# Minibinder replacements against a CaMKII association-domain protein

The target was a bacterial protein containing a calcium/calmodulin-dependent protein kinase II (CaMKII) association domain.

Target sequence: MIPLPASEKEVLPVSSKSNTGDVDKEQDILELLRRQLQSVWDSDIATYRKTVAPDCSFFEWYIYPFRIDGLDFHMRELGVHREVLGGSPDPLEEPERVFEHEILQPRVQVYDKTAIVTYTFMVRAVLPDKVIHKSHNETRVFHNFGSDEEPDWKLVHCHKSPMATKDSLEVLRS

Starting minibinder sequence: QLDLFERILDEVIEKYKEQYEEVNEDNVEDVIKKVAKSTDDPFEAQFFLNAIYHNSPDKDARFEVFFMLEDFDDLWREFKR

Structure prediction before any mutation:
Amino acid sequence: MIPLPASEKEVLPVSSKSNTGDVDKEQDILELLRRQLQSVWDSDIATYRKTVAPDCSFFEWYIYPFRIDGLDFHMRELGVHREVLGGSPDPLEEPERVFEHEILQPRVQVYDKTAIVTYTFMVRAVLPDKVIHKSHNETRVFHNFGSDEEPDWKLVHCHKSPMATKDSLEVLRS
Amino acid sequence: QLDLFERILDEVIEKYKEQYEEVNEDNVEDVIKKVAKSTDDPFEAQFFLNAIYHNSPDKDARFEVFFMLEDFDDLWREFKR
């Protein structure tokens, strides 16, 4: 089976003044994204705080129907997420619930000190008797509060949008 | 903003106190259906789900509600039929 042609953005050299540095920034931002997302699942509060601006804004449809303003509100939600979905902190106990995530088709667009990162986020929840898959789309906007030589990229906005998967709960129960 | 959110959750818990207190892993969908049928405001029903997710002492009910929150628009339309 031959898939449809991928519409991948071809990077062409244009000017030596800016575009080569953008490719390097794209890789740095993608690594930051992976570390930031992993810190949520690891409950690594210190790493998360370092990578998010204090005035960051969020759209997370399943928690609050309006815009969430500020890291403090979001940190409360991360605490609840840990209480409900987190495993045991005891390294000698096997977790009752295991969550895995994947970043699908990530794209980084750098405009000076701003980066827009878009991807489909997949979560796989492994429970004792079933496996659940959930996916949604995410847009994250990062800003470099530092310089090109000493970058300090932080999340300033996150928008999550749902995907229609009406049968996901039925798979859970089967 | 956080203070407002917490106050809304407290108000919804008080309004639907019986439903909030009876909820458990086995009856979550039925309880939420009762609340959805008692209001025309989908945000009120969504905040009731959030009240369970954030504050319920029943960890298994909180877990079930997490998945219901992700699918709330479809659940709301189904319950209002």

All structures and binding outcomes here were predicted by computer, and none was measured.

## Glutamate 6 to arginine

Changing glutamate 6 to arginine on the binder lowered predicted binding relative to the starting parent sequence, which was kept. Glu6, in the first helix, had formed a salt bridge with target Arg76, whereas arginine found no stable partner. Like charges probably repelled each other, and farther away, binder Asn50 lost its hydrogen bond to the backbone of target Ile63.

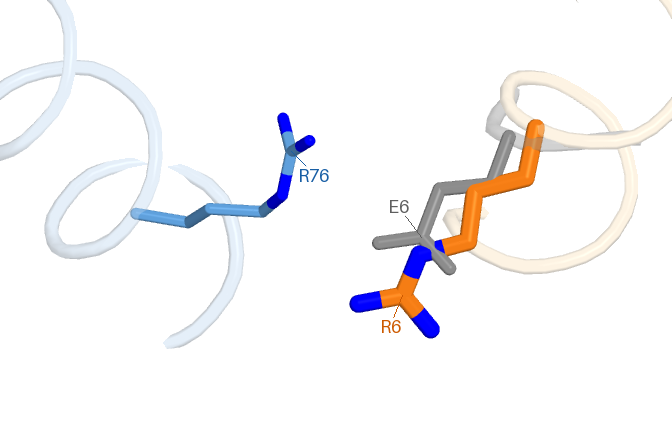
Glutamate 6 to arginine beside target Arg76, with the old side chain gray, the new one orange and target residues blue. The close-ups each come from a single predicted structure, whose polar contacts are dashed; some don't hold up in repeat predictions, and the text doesn't count them.

## Arginine 62 to lysine

For arginine 62 to lysine, the bottom line was poorer predicted binding, so the parent sequence stayed. Both side chains, in the binder's fifth helix, paired with target Glu83 and packed against Val84, but neighboring binder Phe63 lost its own Val84 contact in the mutant. Arginine's broad, flat tip may have mattered beyond its charge.

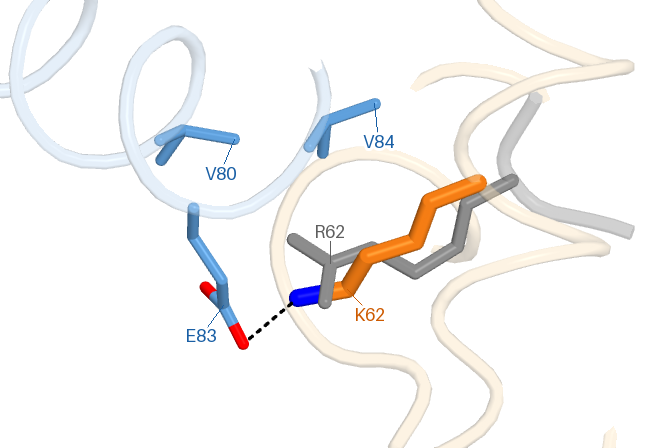
Arginine 62 to lysine, with target Val80, Glu83 and Val84.

## Glutamine 46 to valine, phenylalanine 47 to leucine, histidine 54 to lysine

When glutamine 46 to valine, phenylalanine 47 to leucine and histidine 54 to lysine were tried together, predicted binding dropped sharply, and the mutant was discarded. In the parent's fourth helix, Gln46 hydrogen-bonded to the backbone of target Trp61, Phe47 lay against target Tyr64 and Pro65, and His54 engaged target Glu77 and Val80. The mutant could not be placed reliably on the target, and no single replacement could be blamed.

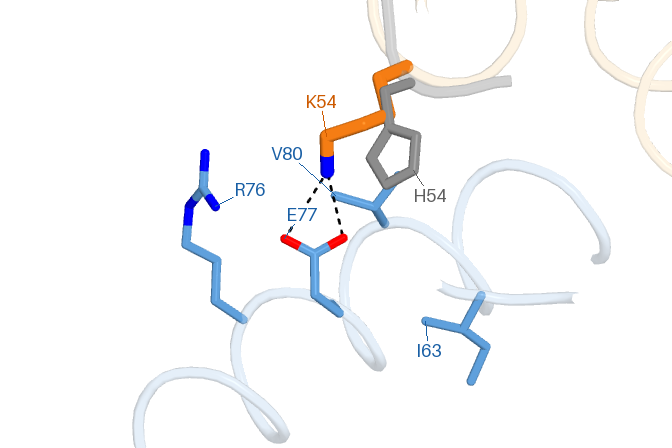
Histidine 54 to lysine, with target Ile63, Arg76, Glu77 and Val80.

## Arginine 62 to isoleucine

The binder with arginine 62 to isoleucine was predicted to fall far short of the parent sequence and was dropped. Its position on the target was uncertain. Isoleucine could not form the salt bridge to target Glu83 that lysine had preserved, which plausibly explained the larger loss.

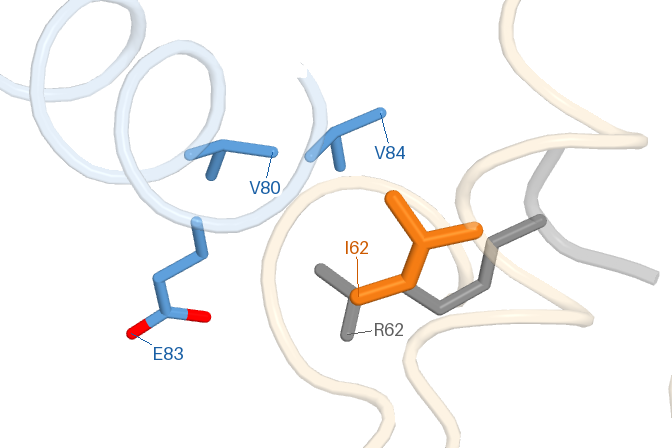
Arginine 62 to isoleucine, with target Val80, Glu83 and Val84.

## Glutamate 70 to lysine

Glutamate 70 to lysine read as a large loss in predicted affinity, leaving the parent sequence unchanged. Glu70, in the fifth helix, had packed on target Tyr62 and made a backbone hydrogen bond with Trp61. No trustworthy complex emerged for the mutant, but a positive charge near target Lys134 may have been unwelcome.

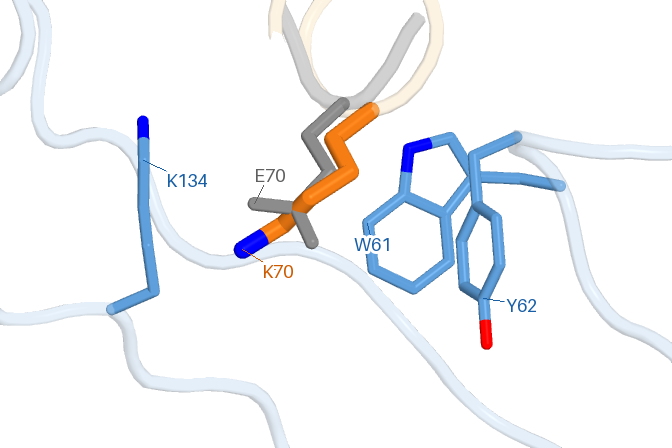
Glutamate 70 to lysine, overlaid on the parent's pose, with target Trp61, Tyr62 and Lys134.

## Glutamate 6 to aspartate

Changing glutamate 6 to aspartate raised predicted binding, and this mutant became the parent sequence. Both acids formed a salt bridge with target Arg76, so the contacts alone did not explain the gain. Aspartate is one carbon shorter and may have given up less flexibility in forming the pair.

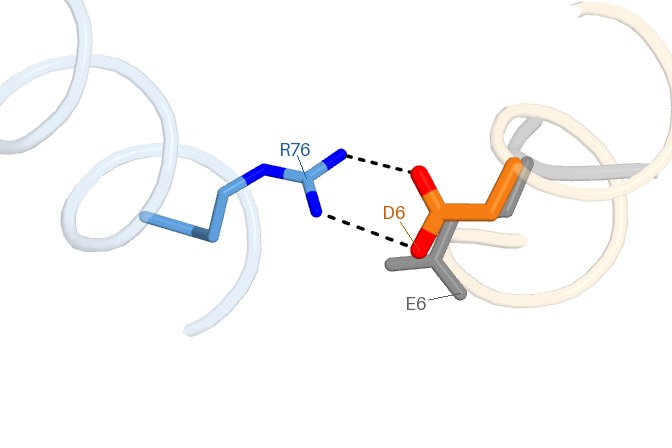
Glutamate 6 to aspartate, with target Arg76.

## Histidine 54 to glutamine

The upshot of histidine 54 to glutamine was weaker predicted binding, and histidine was retained. Its ring had both hydrogen-bonded to and packed against target Glu77. Glutamine still touched target Val80 but bonded to Arg76 instead, apparently a poor exchange for the two-part contact with Glu77.

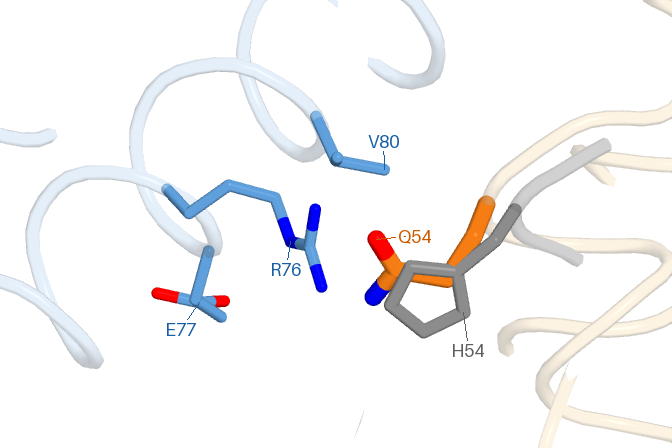
Histidine 54 to glutamine, with target Arg76, Glu77 and Val80.

## Phenylalanine 67 to isoleucine

With phenylalanine 67 to isoleucine, modelled binding held steady, and the parent sequence was kept. Phe67, in the fifth helix, had rested on the target strand carrying Ile132 and Lys134. Isoleucine still packed on Ile132 and met Lys134 through a backbone hydrogen bond, suggesting that a nonpolar side chain sufficed without a ring.

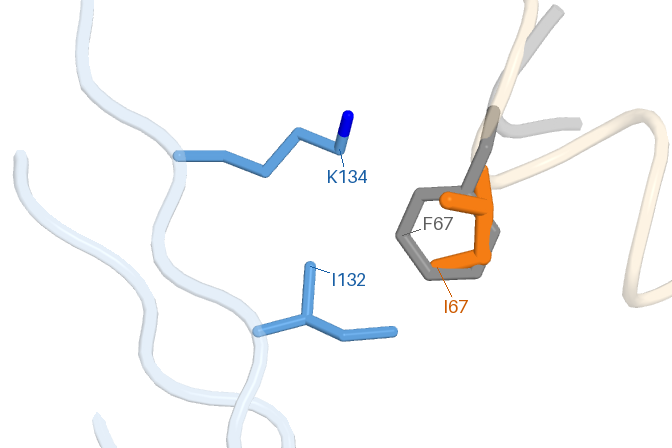
Phenylalanine 67 to isoleucine, with target Ile132 and Lys134.

## Glutamine 1 to tyrosine, glutamine 46 to tryptophan, asparagine 50 to tyrosine

The binder with glutamine 1 to tyrosine, glutamine 46 to tryptophan and asparagine 50 to tyrosine badly underperformed the parent sequence in the prediction and was set aside. Gln1, at the binder's tip, had packed on target Tyr64 and Phe73 and hydrogen-bonded to the backbone of Arg67 and Asp69. Binder Gln46 had bonded to target Trp61, while Asn50 only grazed target Tyr62 and Ile63 in this parent. Three bulky rings may have crowded that target loop, but without a dependable structure the cause remained open.

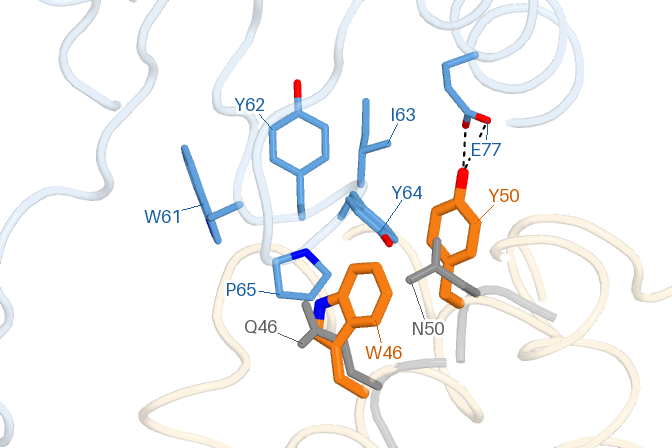
Glutamine 46 to tryptophan and asparagine 50 to tyrosine, with target Trp61 through Pro65 and Glu77.

## Phenylalanine 63 to valine, phenylalanine 66 to tyrosine, glutamate 70 to glutamine

Phenylalanine 63 to valine, phenylalanine 66 to tyrosine and glutamate 70 to glutamine together amounted to a predicted gain in affinity, and all three entered the parent sequence.

Along the binder's fifth helix, the smaller Val63 gave up target Phe99 and Leu127, kept Leu85 and Arg97, and picked up Val84. Binder Tyr66 added target His81 to the existing Leu85 contact. Binder Gln70 kept its contacts with target Trp61 and Tyr62 and now also packed on Trp61. The helix may have settled more snugly, even though binder Lys59 and Asp60 came near like charges on target Arg97 and Glu96, respectively. No replacement could be credited alone, but position 70 evidently did not require a negative charge.

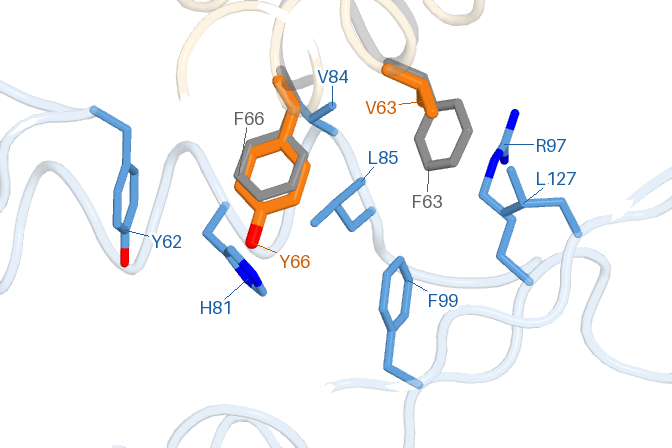
Phenylalanine 63 to valine and phenylalanine 66 to tyrosine, with target Tyr62, His81, Val84, Leu85, Arg97, Phe99 and Leu127.

## Phenylalanine 47 to tyrosine

Changing phenylalanine 47 to tyrosine left predicted binding flat, so it was not adopted. The new ring stayed on target Pro65 but lost Tyr64, while binder Asp60 no longer sat close to target Glu96. These shifts may have been minor or may have offset each other.

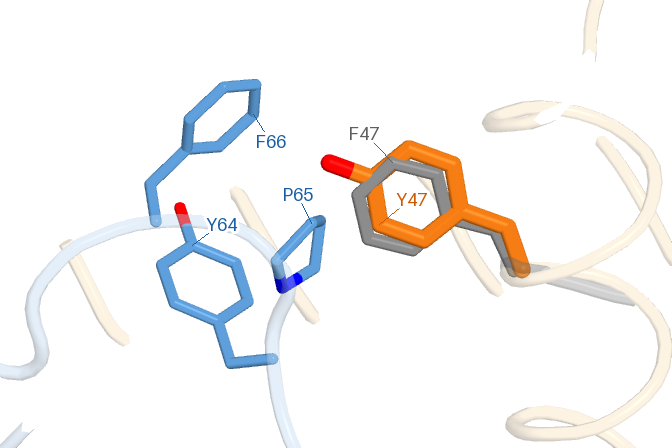
Phenylalanine 47 to tyrosine, with target Tyr64, Pro65 and Phe66.

## Leucine 4 to glutamate

The net result of leucine 4 to glutamate was improved predicted binding, making this mutant the parent sequence. Leu4, in the first helix, had only brushed target Tyr64, and glutamate made no lasting contact, so the interface offered no explanation. An acid near the start of a helix can stabilize it, which might have helped here.

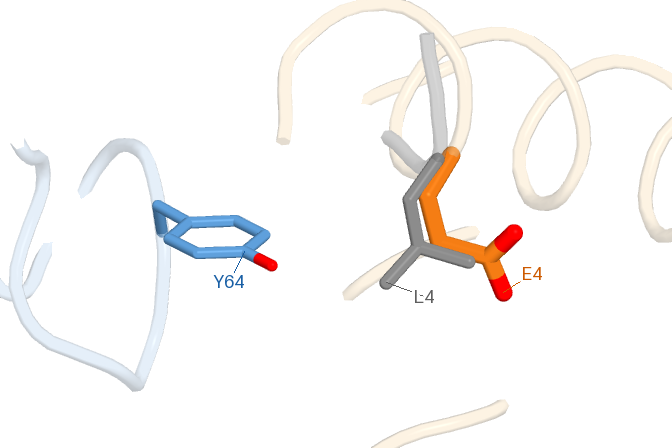
Leucine 4 to glutamate, with target Tyr64.

## Lysine 34 to glutamate

When lysine 34 to glutamate was tried, computed binding hardly moved, and the parent sequence stood. Neither side chain, in the binder's third helix, made steady contact with the target, which probably explained why reversing the charge mattered so little.

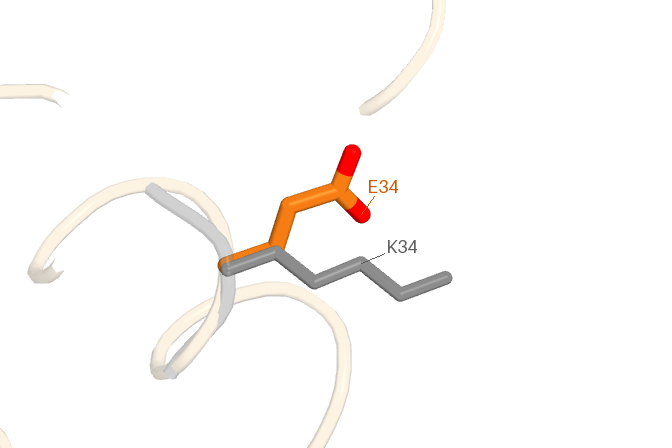
Lysine 34 to glutamate, with no target residue near enough to draw.

## Tyrosine 20 to phenylalanine, phenylalanine 47 to tyrosine, valine 65 to alanine

The binder with tyrosine 20 to phenylalanine, phenylalanine 47 to tyrosine and valine 65 to alanine roughly matched the parent sequence in predicted binding and was not carried forward. Positions 20 and 65, in the second and fifth helices, had no consistent target partner before or after. Binder Tyr47 again kept target Pro65 and lost Tyr64, echoing its neutral result alone.

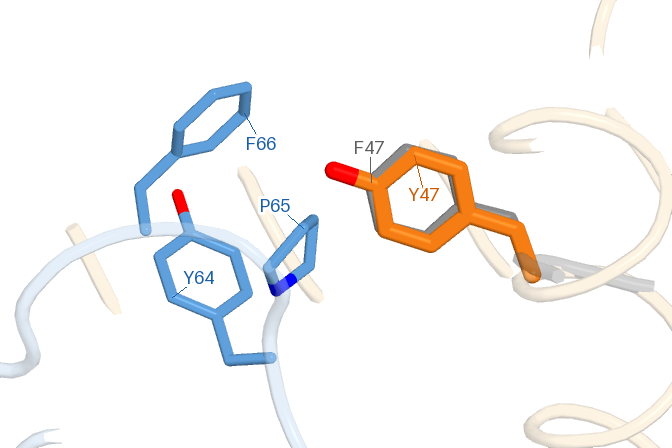
Phenylalanine 47 to tyrosine within the triple mutant, with target Tyr64, Pro65 and Phe66.

## Asparagine 50 to leucine

Asparagine 50 to leucine probably made no real difference to predicted affinity, and asparagine stayed. In this parent it hydrogen-bonded to the backbone of target Ile63, whereas leucine packed against that residue. Nonpolar contact seemed to compensate for the lost bond, although other contacts shifted too: binder Gln46 gained target Pro65, for example, and binder Val63 lost target Arg97.

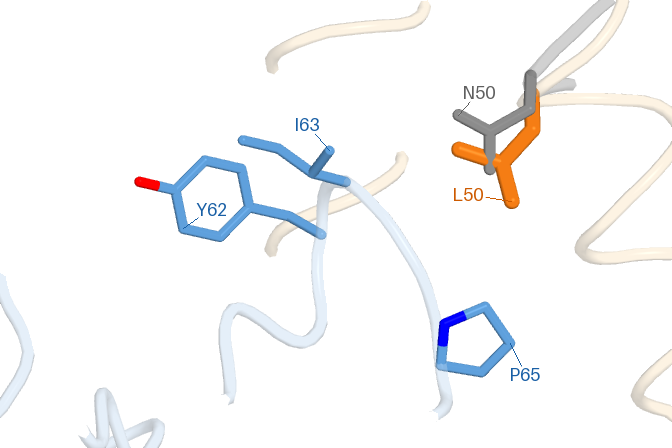
Asparagine 50 to leucine, with target Tyr62, Ile63 and Pro65.

## Glutamate 64 to threonine

Changing glutamate 64 to threonine left predicted binding about level, so the parent sequence was retained. Glu64, in the fifth helix, had only skimmed target Lys130, and threonine had no regular partner. The opposite charges had apparently contributed little.

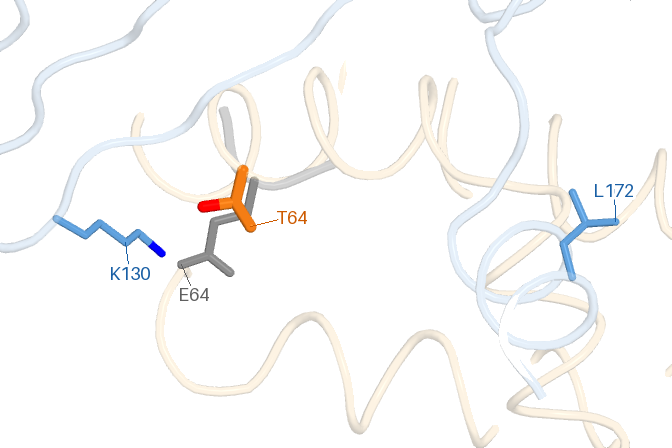
Glutamate 64 to threonine, with target Lys130 and Leu172.

## Phenylalanine 43 to tryptophan, arginine 62 to lysine, leucine 69 to asparagine

The verdict on phenylalanine 43 to tryptophan, arginine 62 to lysine and leucine 69 to asparagine was much poorer predicted binding, and the mutant was rejected. Binder Phe43 had packed on target Pro65, binder Arg62 on Glu83 and Val84, and binder Leu69 on Tyr62. No convincing bound arrangement was found. Lysine 62 had already been unfavorable alone, and a larger ring at 43 or a polar group at 69 may have compounded the loss.

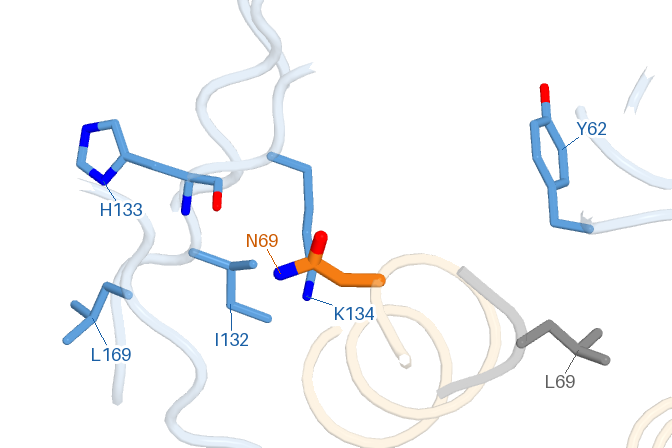
Leucine 69 to asparagine, overlaid on the parent's pose, with target Tyr62, Ile132, His133, Lys134 and Leu169.

## The resulting design and what the target favored

The best design carried leucine 4 to glutamate, glutamate 6 to aspartate, phenylalanine 63 to valine, phenylalanine 66 to tyrosine and glutamate 70 to glutamine. It had a confidently modelled interface and was predicted to bind far better than the starting minibinder.

Final sequence: QLDEFDRILDEVIEKYKEQYEEVNEDNVEDVIKKVAKSTDDPFEAQFFLNAIYHNSPDKDARVEVYFMLQDFDDLWREFKR

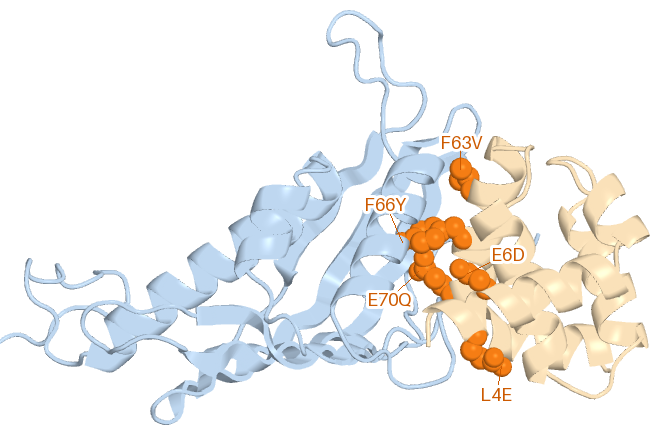
The final complex, with the target pale blue, the binder pale orange and side chains that differ from the start as orange spheres.

The predictions favored an acid at binder position 6, preferably aspartate, for target Arg76, arginine at 62 for target Glu83, and histidine at 54 for target Glu77. Binder Asp60 and Asp71 also paired with target Arg97 and Lys134, but were never varied. Away from direct contact, glutamate was preferred to leucine at position 4.

Nonpolar and aromatic packing carried much of the remaining interface. Binder Leu2 and Phe5 covered target Phe73, binder Phe43 and Phe47 met target Pro65, binder Tyr53 lay on target Val80 and Val84, and binder Leu69 rested on target Tyr62. Binder Val63, Tyr66 and Gln70 were favored as a set, facing target Leu85, His81 and Trp61, respectively, while binder Gln1 and Gln46 hydrogen-bonded to the target's loop backbone. Tyrosine at 47, leucine at 50 and isoleucine at 67 were tolerated without predicted benefit.

The predictions argued against a positive charge at binder position 6 or 70, lysine or especially isoleucine at 62, and glutamine at 54. They also disfavored crowding positions 1, 46 and 50 with large rings all at once.